The binder covered a patch of strands, loops and a short helical stretch on the tRNA-binding domain of the phenylalanine--tRNA ligase beta subunit from Bdellovibrio bacteriovorus. This surface mixed hydrophobic side chains, exposed backbone and charged residues.

Target sequence: AKDFNHVVIGHILEKDKHPNADKLSLCRVSTGEGVVHQIVCGAQNHKAGDRVIVALPGAVLPGNFAIKKSAVRGVDSAGMLCSLKELGLATESEGIAILPADAPVGKAYA

Starting minibinder, 74 residues: DSEAARELFSKLSEDDKEEIYNKITVKGPPSPNFILHVVAQHFQDNNIPFEVDEDILDLFADLYRLIKREKESQ

A model of the two together, with the target as the first chain:
Amino acid sequence: AKDFNHVVIGHILEKDKHPNADKLSLCRVSTGEGVVHQIVCGAQNHKAGDRVIVALPGAVLPGNFAIKKSAVRGVDSAGMLCSLKELGLATESEGIAILPADAPVGKAYA
Amino acid sequence: DSEAARELFSKLSEDDKEEIYNKITVKGPPSPNFILHVVAQHFQDNNIPFEVDEDILDLFADLYRLIKREKESQ
């Protein structure tokens, strides 16, 4: 199926400290087929290698929150790494969702 | 910068603060990561020339707690 909902499974290739904000991270996240996105993240529980849930620009999250490309301290972010809480699938979460290691990169989540 | 963040926060319109509050609380208590993205997009959309950092995000987290406490007392 085509990825029309813009919420997809990603694979963190690299995680670095944000160059201008100590508590933020700069992630390079694959969504398959050679496509890699730069995403700034404010959570602390993820690492290179993790499978994650990516809301790409064009995604509309519960509460009518549209995800857009934005900049944080001069560094572009092409989406958001999501918790289950932001997706309306949990009432509490600790950090962002970390999926099983075999989660299919690029596939729509949910 | 704590001082710069407090100065911006004090100068933000009540409409800006209310709009951000409503967005971050749609699914209950917001995570720091969600606050980050809501605030960054709001500042970009409204041409607010402040680079979002952990200090301004902490102020919005405090705003959430304050308003939630006030609403629960009503």

The binder's third helix lay against target L24, F65, V72 and M80, while the flanking loops reached target K85 and E86 on one side and K23 and R73 on the other. All structures and binding effects here were computed, and none was tested experimentally.

The predicted outcome of Q44L was no real change in binding. Leucine in the third helix still touched target S70 but lost glutamine's hydrogen bond to the K69 backbone. At target R73, binder V52 gained a backbone hydrogen bond while E51 lost its salt bridge. The starting design remained the current lead.

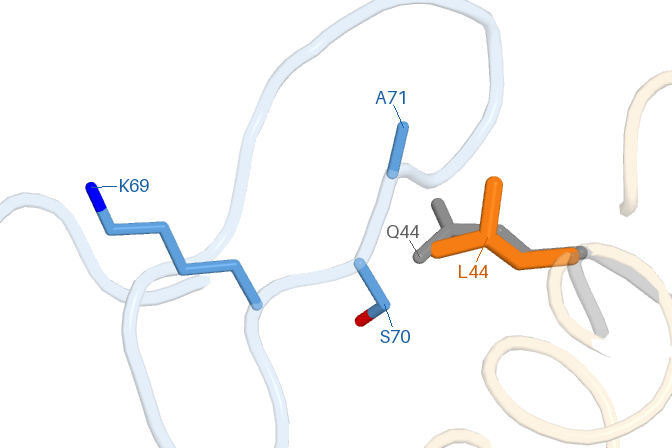
Q44L beside target K69, S70 and A71, with the old side chain gray, the new one orange and target residues blue. In every panel, a dashed line is a polar contact in that particular model; the discussion ignores those that don't recur across predictions.

The binder was changed by N33G+H37F+E51R, and what followed for predicted binding was severe impairment. In the current lead, N33 hydrogen-bonded to the target backbone at G42 and L81, H37 did so at V40, and E51 paired with target R73. The replacements could not supply those side-chain bonds, a possible cause, but the variant could not be placed reliably and was dropped.

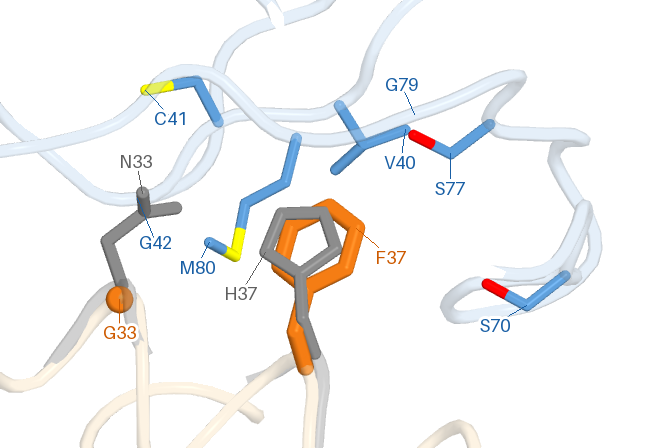
H37F and N33G with target V40, C41, G42 and M80.

Following N33S+F34Y+Q41Y, the complex was predicted to be far less stable, with no dependable binding geometry. Besides shortening N33, the variant altered two helix residues bearing on target F65: F34, which also met M80 and E86, and Q41, which hydrogen-bonded to the A66 and K68 backbone. No single change could be blamed.

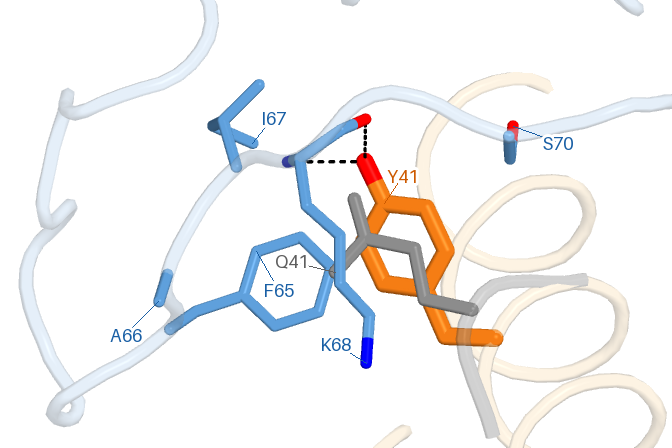
Q41Y with target F65, A66, I67 and K68.

As for E51D, the binder ended up binding about as well as before in the prediction. The shorter loop side chain lost its salt bridge and only grazed target R73, suggesting that this charge pair contributed little.

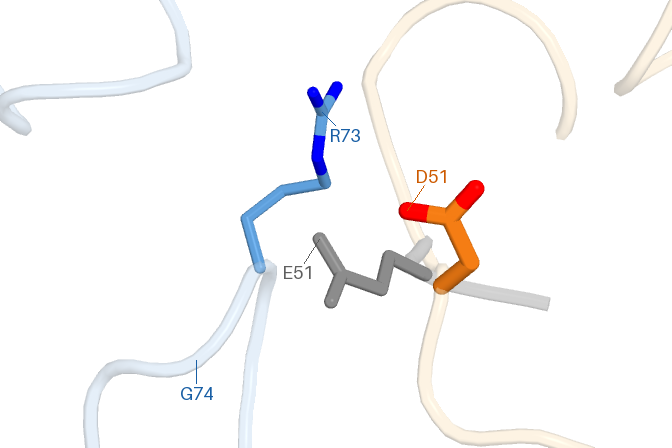
E51D with target R73 and G74.

Following H37S+V38Y+D53W, the binder was expected to bind far more weakly. Binder H37 had contacted target V40 and M80, V38 had rested on target F65, and D53 had formed a salt bridge with target R73. A gap at position 37 or crowding at 38 was plausible, but the modelled complex was too uncertain to tell.

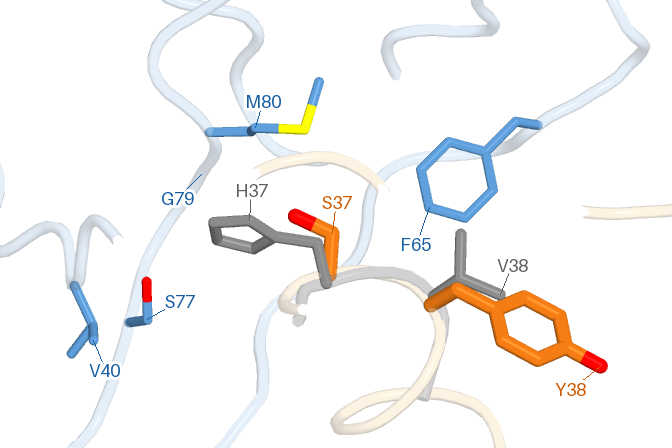
H37S and V38Y with target V40, F65 and M80.

The computed outcome of V26A+A40L+Q44E was a loss of binding. L40 reached target S70 and V72 more fully than alanine had, but A26 lost target G63 and E44 made no lasting contact. Despite some new contacts elsewhere, binder S31, F34 and L36 lost their hold on target E86, M80 and V72, respectively, suggesting a less favorable seating of the helix.

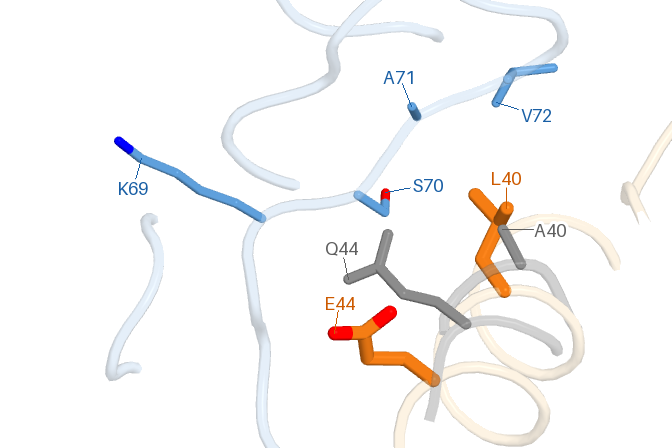
A40L and Q44E with target K69, S70, A71 and V72.

The binder was changed by N33L alone, and severe impairment of predicted binding followed. No reliable arrangement of the complex emerged. Leucine is close to asparagine in size but lacks its amide, so the likely cost was the hydrogen bonding from the third helix to the backbone of target G42 and L81.

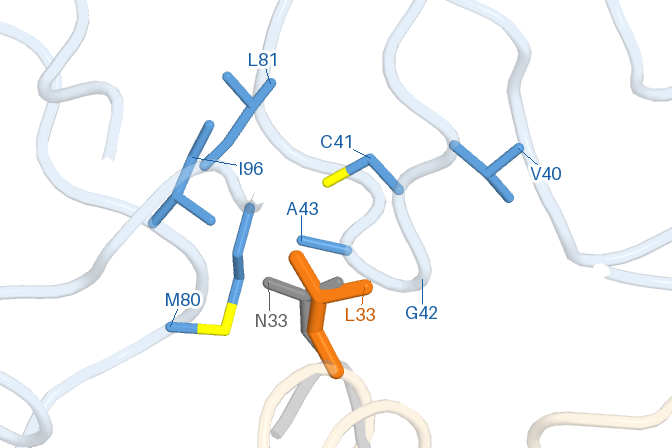
N33L, laid onto the earlier design's pose, with target G42, A43, M80 and L81.

Following L36M+H37D+D45P, the modelled complex was much less stable, and its geometry was uncertain. Binder L36 had nestled among target L24, C41 and V72, H37 had bonded to target V40, and D45 had paired with target K68. Burying a charge at 37 or disturbing the helix with proline could each have hurt. The starting design was still the current lead.

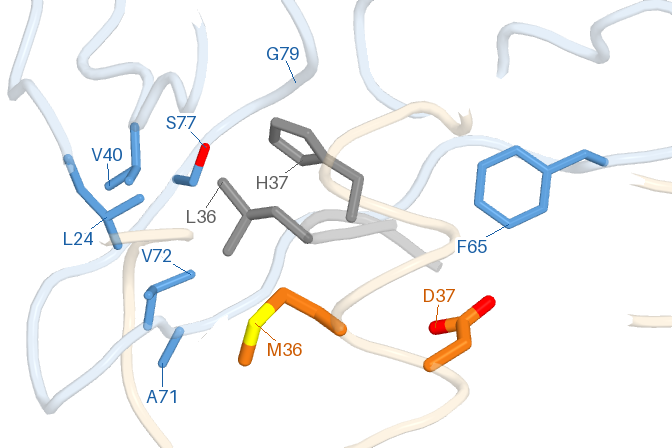
H37D and L36M, laid onto the earlier design's pose, with target L24, V40, F65 and V72.

As for V26A+K27V+E51W, the binder ended up with better predicted binding. V27, in the loop before the third helix, kept target P62 and added E86, while A26 only brushed the target and W51 let go of R73. Binder L36 and D53 lost some packing, but E54 gained a backbone hydrogen bond to target R73, and I56 and L57 in the fourth helix met target L24 and K23. The broader footprint may have explained the gain, though no change was isolated. This variant became the current lead.

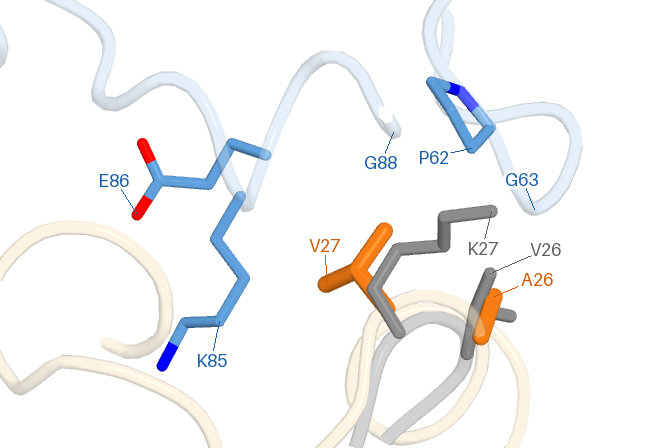
K27V and V26A with target P62, G63, K85 and E86.

Following A40N, the binder was predicted to bind more strongly. Alanine in the third helix had hardly reached target V72, whereas asparagine lay against it and hydrogen-bonded to the A71 backbone, so a short amide apparently suited this strand. Binder V27 also gained target K85, and D55 bonded to the target K23 backbone. A40N was carried into the current lead.

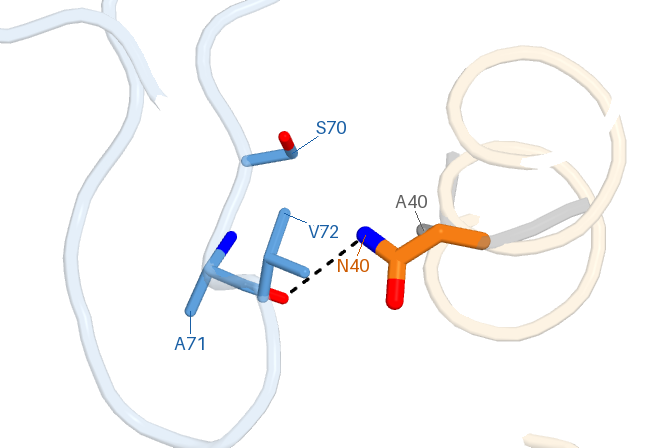
A40N with target S70, A71 and V72.

The predicted outcome of H37V+N40Y+I56W was a large loss of binding. V37 and Y40 still touched the target but gave up the hydrogen bonds to its backbone at V40 and A71. W56 traded target L24 for R73, and binder L36 also lost L24. Hydrophobic contact seemed a poor substitute for those bonds, although the loss of L24 may have mattered too.

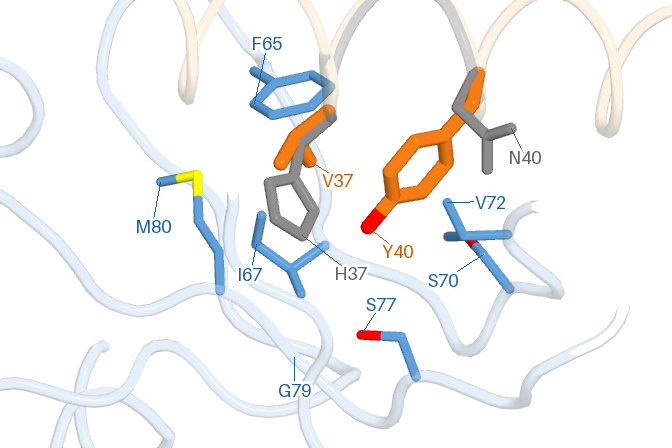
H37V and N40Y with target F65, S70, V72 and M80.

The binder was changed by N33Y, and what followed was impairment of computed binding. The ring lay against target G42, A43 and G95, but the hydrogen bonds to G42 and L81 disappeared, as did contacts from binder V27, D55 and L57. Together with N33L, this pointed to a need for asparagine's polar bonds.

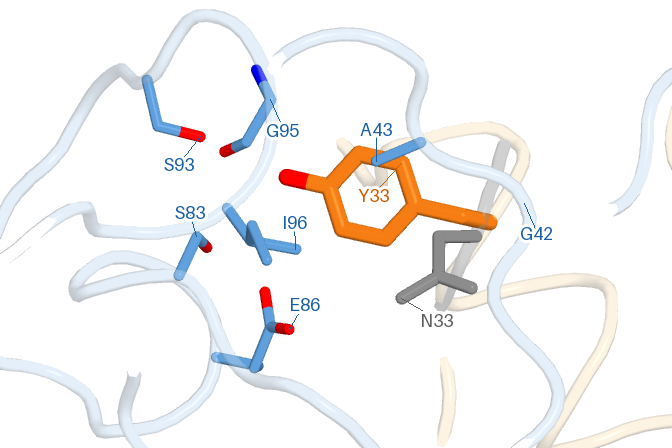
N33Y with target G42, A43, G95 and I96.

Following V27L+V52M+L57I, the complex was predicted to be about equally stable. L27 kept target P62 and exchanged K85 for E86 and G88, M52 made a backbone hydrogen bond to target R73, and I57 kept leucine's partners. Binder K23 lost contact with target F65. These hydrophobic swaps seemed tolerated as a group but were not carried forward.

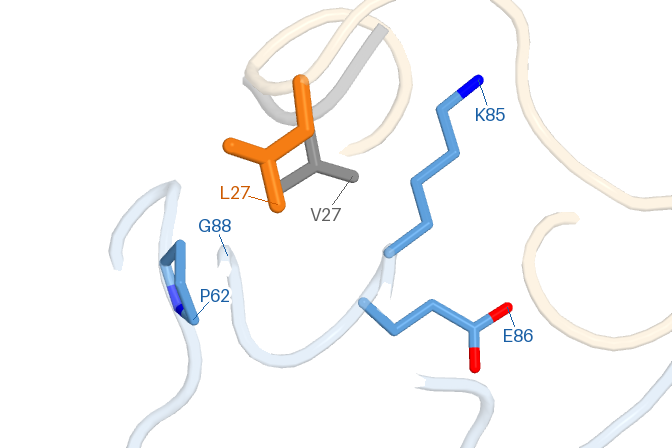
V27L with target P62, K85, E86 and G88.

As for S31A+L36F+Q41R, the binder ended up binding far worse in the model. A31 lacked the hydroxyl that had bonded to target E86, and R41 kept the hydrogen bond to the target backbone at A66 but not at K68. The larger F36 reached target V40 and V72 while binder N40 lost V72, perhaps through crowding. Their separate costs were unresolved.

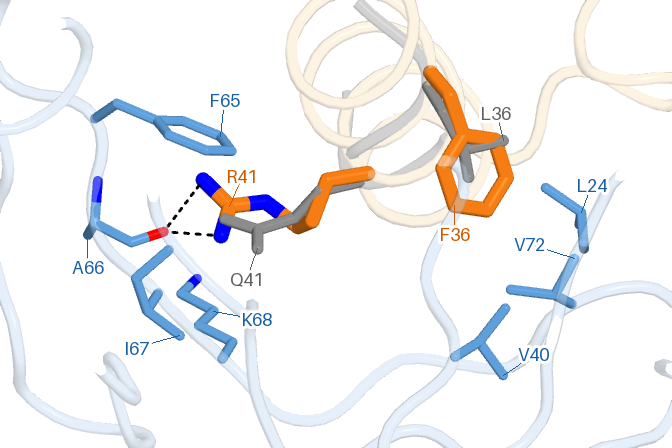
Q41R and L36F with target L24, F65, A66, K68 and V72.

Following P29I+F34K+D55N, the binder was expected to bind much more weakly, and no trustworthy placement was found. Lysine put a charge where F34 had covered hydrophobic target F65 and M80, a plausible penalty. Loop residues P29 and D55 had also hydrogen-bonded to the target, at K85 and at D22 and K23 respectively, so the cause remained open.

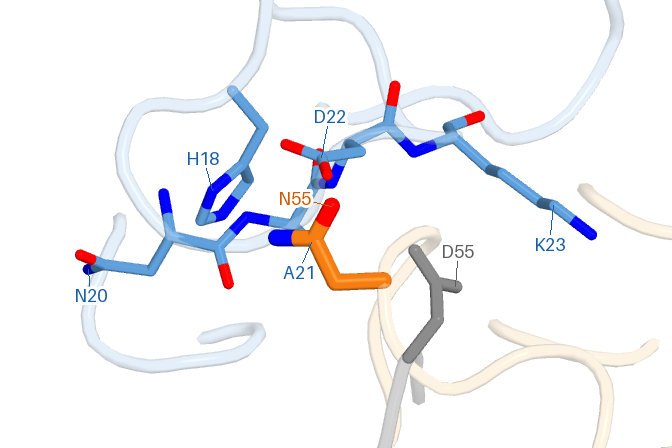
D55N, laid onto the earlier design's pose, with target A21, D22 and K23.

The predicted outcome of V52T+E54D+D55E was a gain in binding. In the loop before the fourth helix, T52 and D54 only skimmed target R73, and the backbone hydrogen bond from position 54 was lost. The longer E55 kept the bonds to the target D22 and K23 backbone and extended its packing to A21 and D22. That fuller fit may have outweighed repulsion from target D22, though D55E was not tried alone. All three changes were kept.

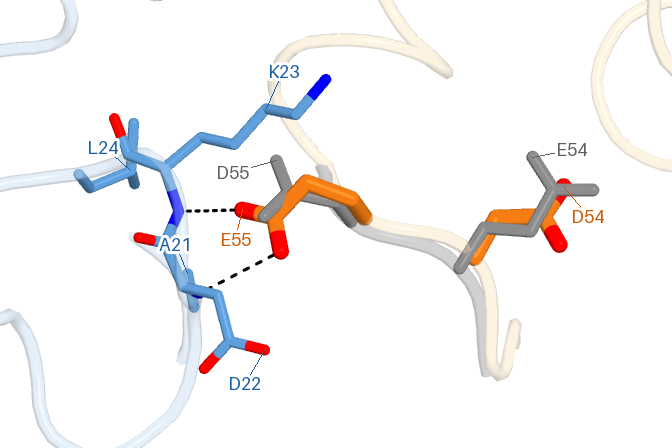
D55E and E54D with target A21, D22, K23 and L24.

That variant was the best overall, carrying V26A+K27V+A40N+E51W+V52T+E54D+D55E, and was predicted to bind far better than the start, with a confidently modelled interface.

Final sequence: DSEAARELFSKLSEDDKEEIYNKITAVGPPSPNFILHVVNQHFQDNNIPFWTDDEILDLFADLYRLIKREKESQ

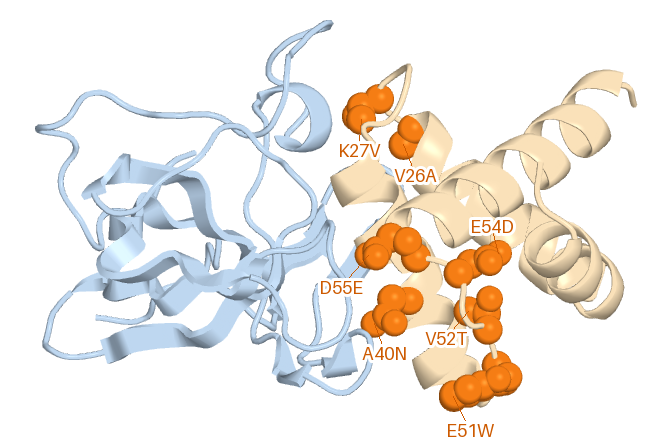
The whole final complex, with the target pale blue, the binder pale orange and side chains that differ from the start as orange spheres.

The predictions favored a third helix whose polar side chains bonded to the target backbone: binder N33 to G42 and L81, H37 to V40, N40 to A71, and Q41 to A66 and K68. Single changes supported the two asparagines, while evidence for H37 and Q41 came only from combinations. Hydrophobic binder F34, L36 and V38 covered target F65, M80 and L24, and the hydroxyl of binder S31 met target E86.

At the flanks, the favored designs had valine at binder position 27 against target P62, an acidic side chain at 55 against the target D22 and K23 backbone, and aliphatic residues at 56 and 57 against target L24. Binder Q44 and the salt bridge from position 51 appeared dispensable. The predictions argued most directly against replacing N33 with a hydrophobic or aromatic residue, and also against combinations that removed H37 or Q41, put a charge at 34, or placed proline at 45.